# Nanobody edits against a Streptomyces killer toxin-like beta/gamma crystallin domain-containing protein

Target sequence: MAVLTALAGTLTTVLTASPAAAAGCYEGAVSFPTQNLTVGSIRYLPSASSYYTTSSRCSDIQIDLTNNGDVYWDVRLCWWGGTCKPYQLVRANAGYVILATQVLDGTKFTIQIYNSFDWDYPVGGKVAA

Starting nanobody binder, numbered sequentially like the target: QVQLQESGGGLVEAGGSLRLSCLGSGLTSRLALMGWFRQAPGKEREFVASIFRRIGETNYADSVKGRFTISRDNAKNTVYLQMSSLKPEDTAVYYCAGILKTPNEVWGQGTQVTVSS

Modelled complex:
Amino acid sequence: MAVLTALAGTLTTVLTASPAAAAGCYEGAVSFPTQNLTVGSIRYLPSASSYYTTSSRCSDIQIDLTNNGDVYWDVRLCWWGGTCKPYQLVRANAGYVILATQVLDGTKFTIQIYNSFDWDYPVGGKVAA
Amino acid sequence: QVQLQESGGGLVEAGGSLRLSCLGSGLTSRLALMGWFRQAPGKEREFVASIFRRIGETNYADSVKGRFTISRDNAKNTVYLQMSSLKPEDTAVYYCAGILKTPNEVWGQGTQVTVSS
């Protein structure tokens, strides 16, 4: 656990349970369908040409990845029209993982999932923001 | 299984340079993220640098930014730490570590770096 946090390259990136979310944060989560992702390619969420917007229901941006295996995916958050945060490892089937904390309501963002496996692999999940 | 073995440690004068190597063996295609940690006598182990094996993104501790460079050669299953402008406070045992795609972590045995003033 400590190695994962440190190797992800930030002092504040930790694999801990999310802070207690306000009621309704996860009720508004947006699903993205399980789809195969080709080796070495990036899946753009919600799509290559659109964005998510943060709501008053959540203070954080979180993702819950679904996959058939107990594996890490390479994931990063990108601000719309702006920069991306560093990649982090997100464990599939482990519930919601924080990508950013204390994000102002109405902030536009995208998420990128990189397939660093040696094979094509399906990924799906939910985004709470 | 993946094993990691460090090399390249030694004694170097302040202001000097040293390159550490971390050779991976076994099922190295399963490595997601590799990096370096260091531990000085009487201190906690601390992060130095990391690199994502496939995408190549790097990260550094603030204390080494601009002086150390992490890189990889996937064909040789090796990760390097090029250390420049070394200071006595860089003296430590340097450990190579990795996180696997199927969650697990692996560590090398460590290599001593001593920077003399």

All structures and binding effects described here are computed, not measured.

## Trial 1

Problem: Binder Phe52, in CDR2, packs against target Asp74, Tyr87, Gln88 and Leu89. What does Phe52→Trp do?

Solution: Predicted affinity decreases sharply, and no reliable binding pose emerges. The larger indole ring probably overfills a space that suits phenylalanine.

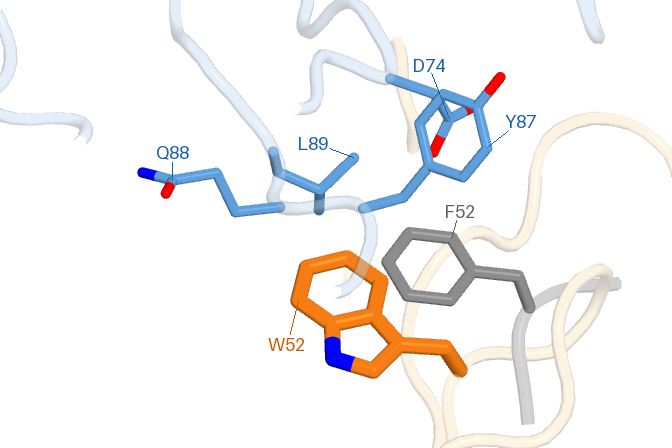
Phe52→Trp with target Asp74, Tyr87, Gln88 and Leu89, showing the old side chain in gray, the new one in orange and target residues in blue. Only one of the repeated predictions is pictured each time, with dashes for its possible hydrogen bonds; the text goes by what most predictions agree on, which may be fewer bonds.

## Trial 2

Problem: Binder Glu105, in CDR3, rests against Val3 in a target helix. How does Glu105→Arg fare?

Solution: The edit is computed to be strongly unfavorable, leaving the pose uncertain. Glutamate's length or charge may matter, though one nonpolar contact does not explain so large a loss.

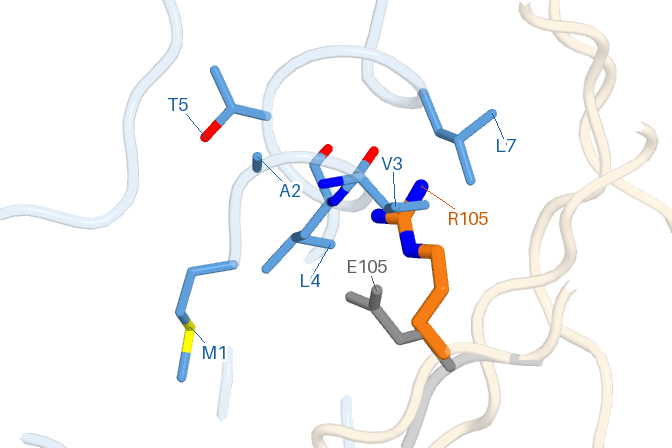
Glu105→Arg beside target residues including Val3, Leu4 and Leu7.

## Trial 3

Problem: Binder Ile55, in CDR2, lies against target Tyr87 and Tyr114. What follows from Ile55→Thr?

Solution: Predicted binding is much weaker, with no dependable pose. Threonine keeps the branched shape but is smaller and more polar, so it likely covers the two aromatic rings poorly.

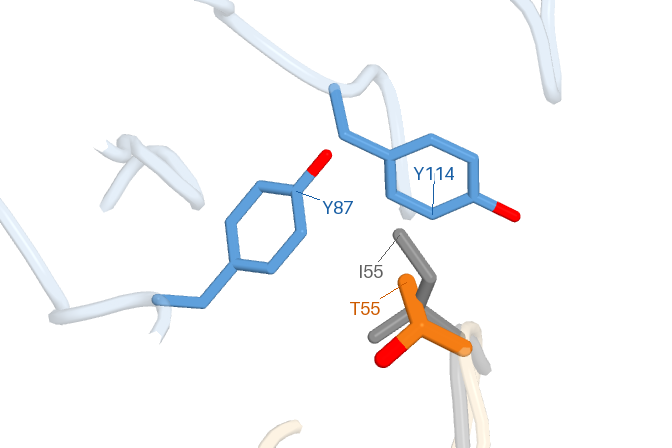
Ile55→Thr with target Tyr87 and Tyr114.

## Trial 4

Problem: Binder Leu33 (CDR1) contacts target Leu7 and Leu89, while binder Pro103 (CDR3) meets target Asp70, Val71, Tyr72 and Arg91. What is the effect of Leu33→Arg + Pro103→Leu?

Solution: The pair is expected to hurt badly, and the binder has no trustworthy placement. A charge between leucines or the loss of proline's rigidity could each be responsible.

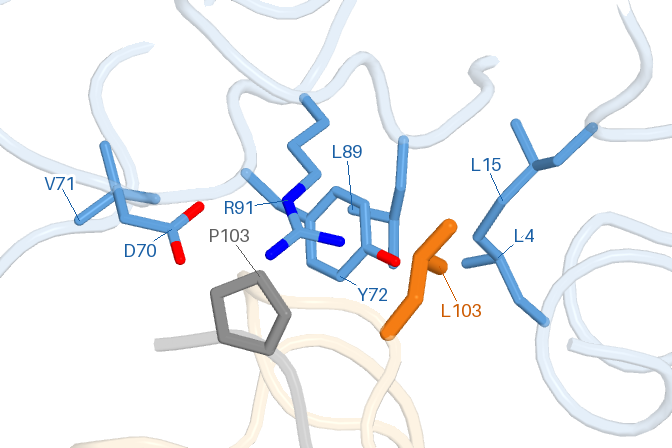
Pro103→Leu amid target residues including Asp70, Val71, Tyr72 and Arg91.

## Trial 5

Problem: Binder Ser50, in CDR2, touches target Leu7 and hydrogen-bonds to its backbone. What happens with Ser50→Met?

Solution: This is expected to reduce affinity greatly, and no convincing pose remains. Methionine lacks the hydroxyl for that bond and may be too long for the space.

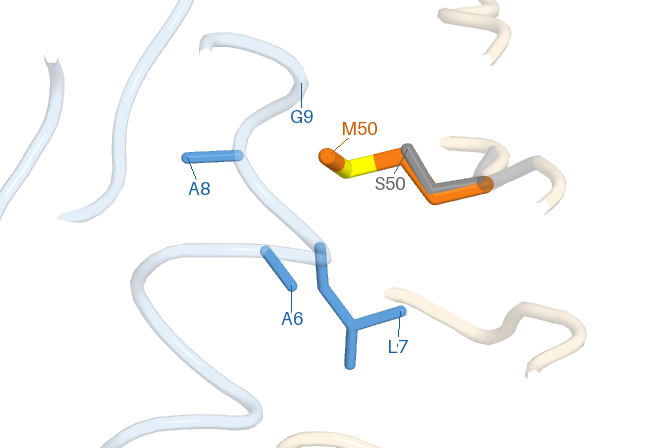
Ser50→Met near target Ala6, Leu7, Ala8 and Gly9.

## Trial 6

Problem: Binder Leu31 (CDR1) has no consistent target contact, and binder Glu105 leans on target Val3. How does Leu31→Ile + Glu105→Asp compare with the parent sequence?

Solution: Predicted affinity decreases steeply, with the pose unresolved. Aspartate retains the negative charge, so charge alone does not secure the result. Shortening that side chain or altering CDR1's shape could be the cause.

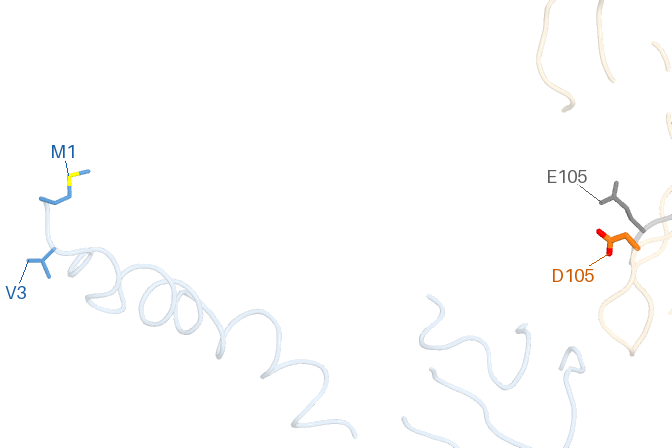
Glu105→Asp with target Met1 and Val3.

## Trial 7

Problem: Binder Leu100, in CDR3, only grazes target Tyr72. What does Leu100→Met bring?

Solution: Predicted binding is stronger, and this variant becomes the parent sequence. Methionine has the same marginal contact, so the interface offers no clear explanation.

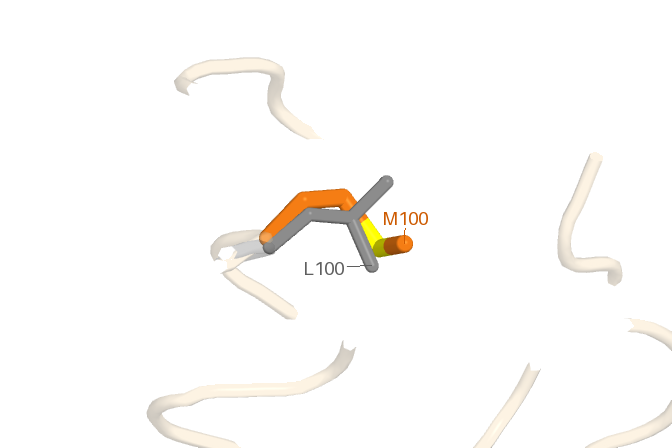
Leu100→Met, with no target residue near enough to draw.

## Trial 8

Problem: In the current parent sequence, binder Ser29 (CDR1) hydrogen-bonds to target Asp118. What does Ser29→Gly do?

Solution: Predicted affinity is essentially unchanged, and Ser29 stays. Glycine gives up the bond and only brushes target Asp118, suggesting that this bond contributes little.

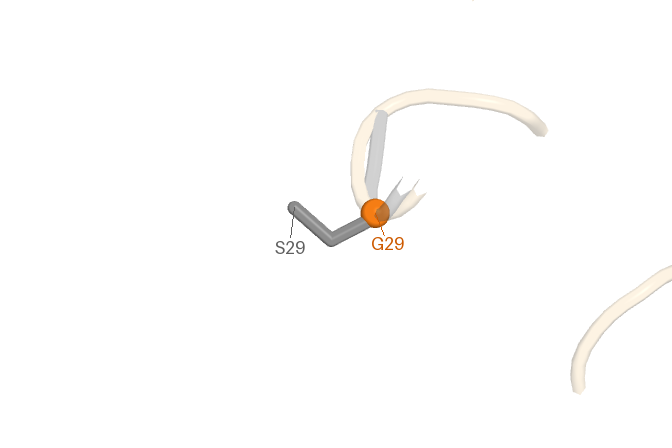
Ser29→Gly, with no target residue within drawing range.

## Trial 9

Problem: Binder Leu33 and Ile99 (CDR3) both contact target Leu89, and Ile99 also meets target Tyr72. How does Leu33→Tyr + Ile99→Tyr fare?

Solution: The combination is computed to be highly unfavorable and yields no credible pose. Two bulky rings may crowd a patch suited to aliphatic side chains, although neither edit is tested alone.

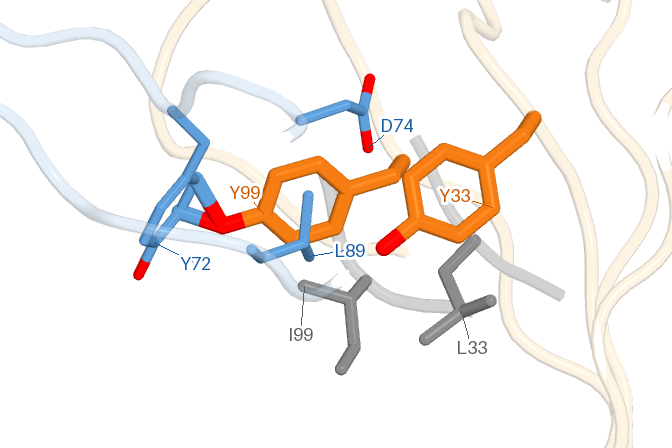
Leu33→Tyr + Ile99→Tyr with target Tyr72, Asp74 and Leu89.

## Trial 10

Problem: Binder Arg54 (CDR2) forms a salt bridge with target Asp118, touches target Ser116 and hydrogen-bonds to its backbone. Binder Lys101 (CDR3) forms a salt bridge with target Asp74, hydrogen-bonds to target Ser116 and the Tyr72 backbone, and rests on target Phe117. What follows from Arg54→Leu + Lys101→Ile?

Solution: Predicted binding is far weaker, without a reliable pose. Neither replacement can form a salt bridge. Losing lysine's extensive polar network is a plausible cause, but the two effects cannot be separated.

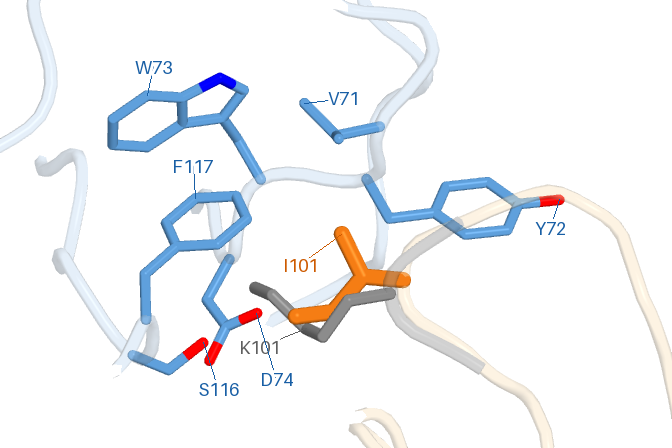
Lys101→Ile among target residues including Tyr72, Asp74, Ser116 and Phe117.

## Trial 11

Problem: Binder Arg54 engages target Ser116 and Asp118, and binder Pro103 sits against target Asp70, Val71, Tyr72 and Arg91. What about Arg54→Leu + Pro103→Gln?

Solution: These edits are expected to hurt severely, again leaving the pose in doubt. Both variants lacking Pro103 fare poorly, consistent with its ring shaping CDR3, but each carries a second edit.

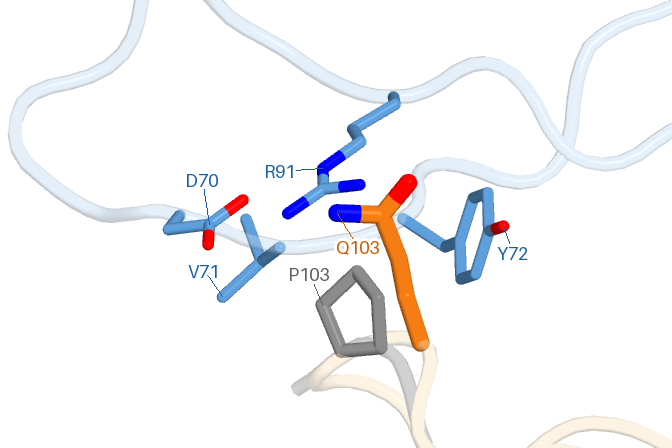
Pro103→Gln with target Asp70, Val71, Tyr72 and Arg91.

## Trial 12

Problem: Binder Arg53 (CDR2) makes no lasting target contact, whereas binder Lys101 engages target Tyr72, Asp74, Ser116 and Phe117. What is the effect of Arg53→Trp + Lys101→Arg?

Solution: Predicted affinity increases, and both edits enter the parent sequence. Arg101 preserves all of lysine's contacts, Trp53 has no regular partner on the target, and binder Ile55 gains packing against target Asp74. Arginine's broad charged group may suit this polar site, though either edit could supply the gain.

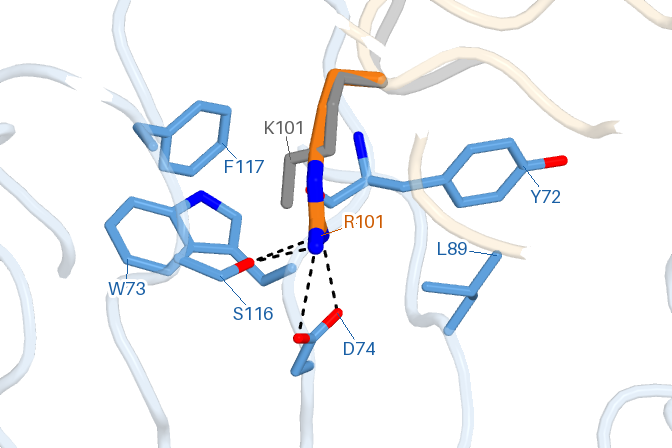
Lys101→Arg among target residues including Tyr72, Asp74, Ser116 and Phe117.

## Trial 13

Problem: Binder Glu57 (CDR2) packs against target Pro86 and Tyr87 and hydrogen-bonds to the latter's backbone. Binder Thr102 (CDR3) skims target Asp70 and Val71. How does Glu57→Trp + Thr102→Lys fare?

Solution: The pair is expected to reduce affinity substantially. Trp57 keeps the packing but loses the hydrogen bond, and Lys102 only grazes target Asp70. Binder Phe37 and Pro103 lose contact with target Leu4 and Val71, respectively. The missing bond or a disturbed CDR3 may be responsible.

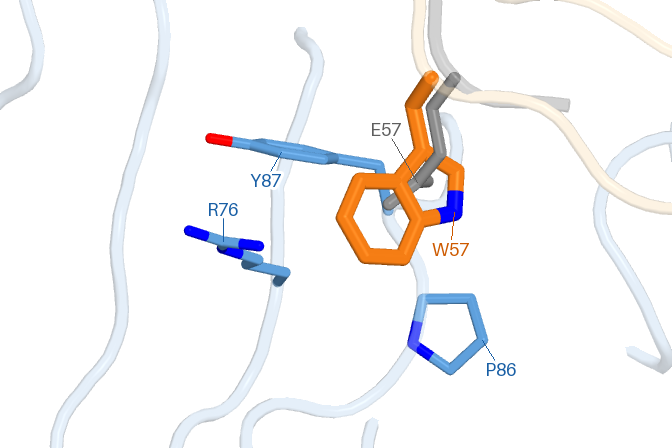
Glu57→Trp with target Arg76, Pro86 and Tyr87.

## Trial 14

Problem: Binder Arg54 now touches target Ser116 and forms a salt bridge with target Asp118. What does Arg54→Ile do?

Solution: The edit is computed to be favorable and is carried forward. Ile54 still contacts target Ser116, and the pose shifts. Binder Arg30 takes over the salt bridge to Asp118 and hydrogen-bonds to the Ser116 backbone, while binder Phe37 and Ile99 lose contact with target Leu4.

The handover probably compensates for the lost charge. It also suggests that the losses with Arg54→Leu arise from the accompanying edits, although leucine and isoleucine need not behave alike.

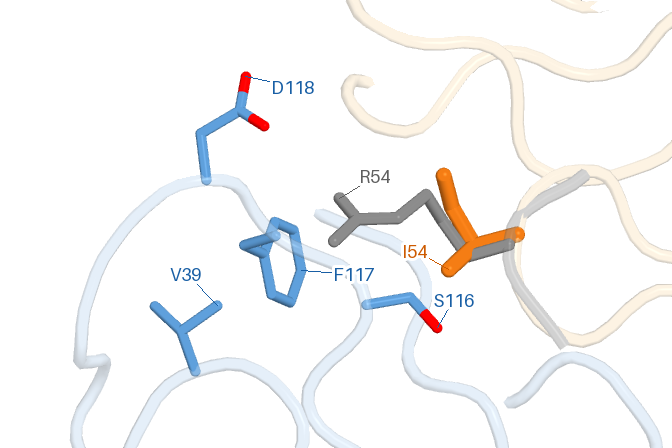
Arg54→Ile with target Val39, Ser116, Phe117 and Asp118.

## Trial 15

Problem: Binder Phe52 contacts target Asp74, Tyr87, Gln88 and Leu89, while binder Glu57 meets target Pro86 and Tyr87 and bonds to the Tyr87 backbone. What follows from Phe52→Leu + Glu57→Thr?

Solution: Predicted binding is much weaker. Leu52 reaches only target Tyr87 and Leu89, and Thr57 loses the bond and most of its packing. In the shifted pose, binder Arg30 loses its bond to target Ser116 and binder Ile99 leaves target Leu89. Binder Ser29 bonds to target Asp118, and binder Arg30 and Thr102 meet target Trp119, apparently without making up the loss. The shorter side chains likely underfill the site.

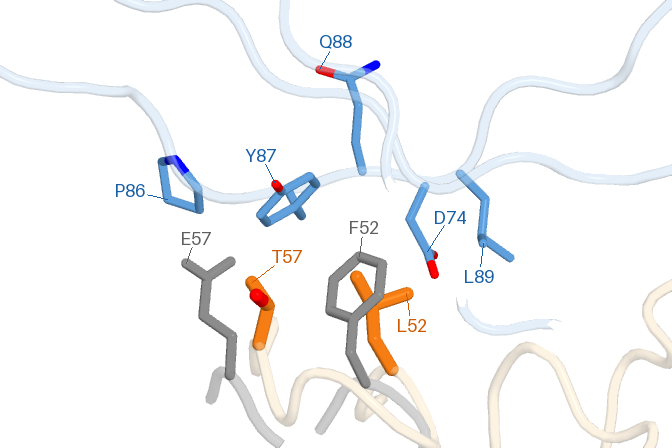
Phe52→Leu + Glu57→Thr with target Asp74, Pro86, Tyr87, Gln88 and Leu89.

## Trial 16

Problem: In CDR3, binder Met100 scarcely reaches target Tyr72, and binder Asn104 has no persistent target contact. How does Met100→Leu + Asn104→Ser compare?

Solution: The pair is expected to enhance affinity, giving a new parent sequence. The pose shifts, but neither position gains contacts, so the cause is unclear. Leu100→Met is computed to be favorable in trial 7, so either Ser104 supplies this gain or the preference at position 100 depends on the surrounding sequence.

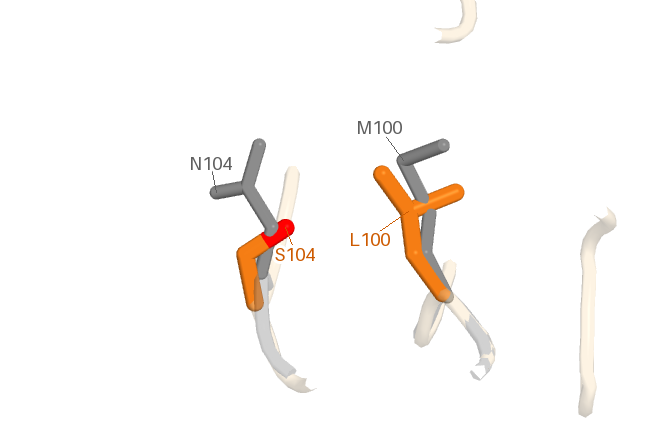
Met100→Leu + Asn104→Ser, with no target residue close enough to show.

## Trial 17

Problem: Binder Met34, in CDR1, has no stable contact with the target. What happens with Met34→Phe?

Solution: Predicted affinity decreases, so Met34 stays. Phe34 just brushes target Leu7, while binder Arg30 loses its bonds to target Ser116 and Asp118. This position usually faces the nanobody core, where a bulkier ring could displace CDR1.

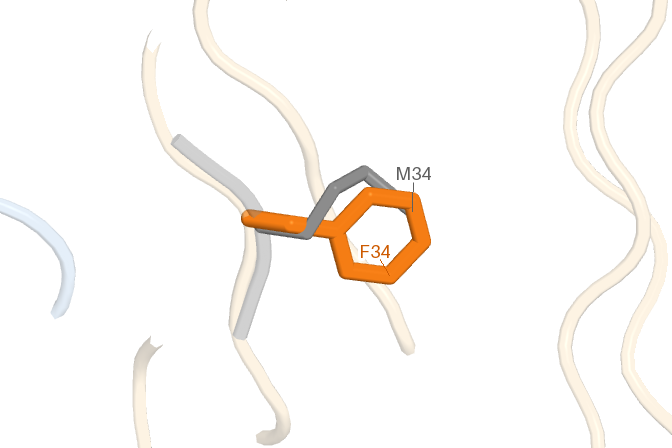
Met34→Phe, with no target residue near enough to appear.

## What this target wants from a binder

The best design comes from trial 16: QVQLQESGGGLVEAGGSLRLSCLGSGLTSRLALMGWFRQAPGKEREFVASIFWIIGETNYADSVKGRFTISRDNAKNTVYLQMSSLKPEDTAVYYCAGILRTPSEVWGQGTQVTVSS

It differs from the start by Arg53→Trp + Arg54→Ile + Lys101→Arg + Asn104→Ser. Its predicted binding is far stronger, and its interface is modelled with confidence.

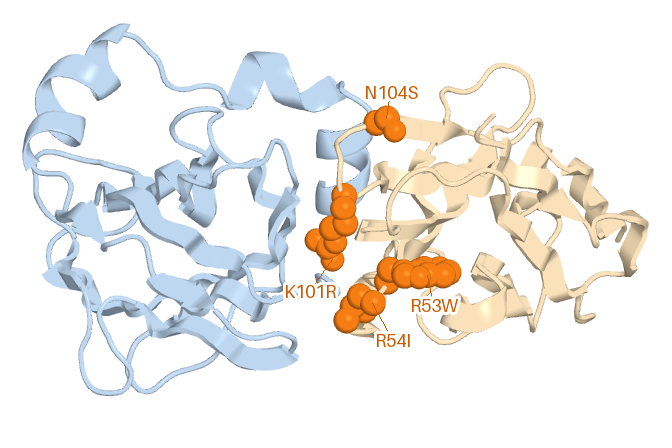
The final complex, with the target pale blue, the binder pale orange and side chains that differ from the start as orange spheres.

The predictions favor closely fitted nonpolar side chains: binder Phe52 against target Tyr87 and Leu89, Ile55 against target Tyr87 and Tyr114, and Leu33 and Ile99 against target Leu7 and Leu89. Binder Pro103 supplies a compact ring beside target Val71 and Tyr72.

They also favor positive charges facing two target aspartates, with binder Arg101 at Asp74 and Arg30 at Asp118, which allows a nonpolar isoleucine at binder position 54. Binder Glu57 provides a hydrogen bond to the target's Tyr87 backbone.

The predictions weigh against extra bulk at binder positions 34, 50 and 52, a smaller polar residue at 55, and reversing the charge at 105. Replacing binder Leu33, Glu57, Ile99 or Pro103, or removing the charge at 101, also looks risky, though that evidence comes only from paired edits.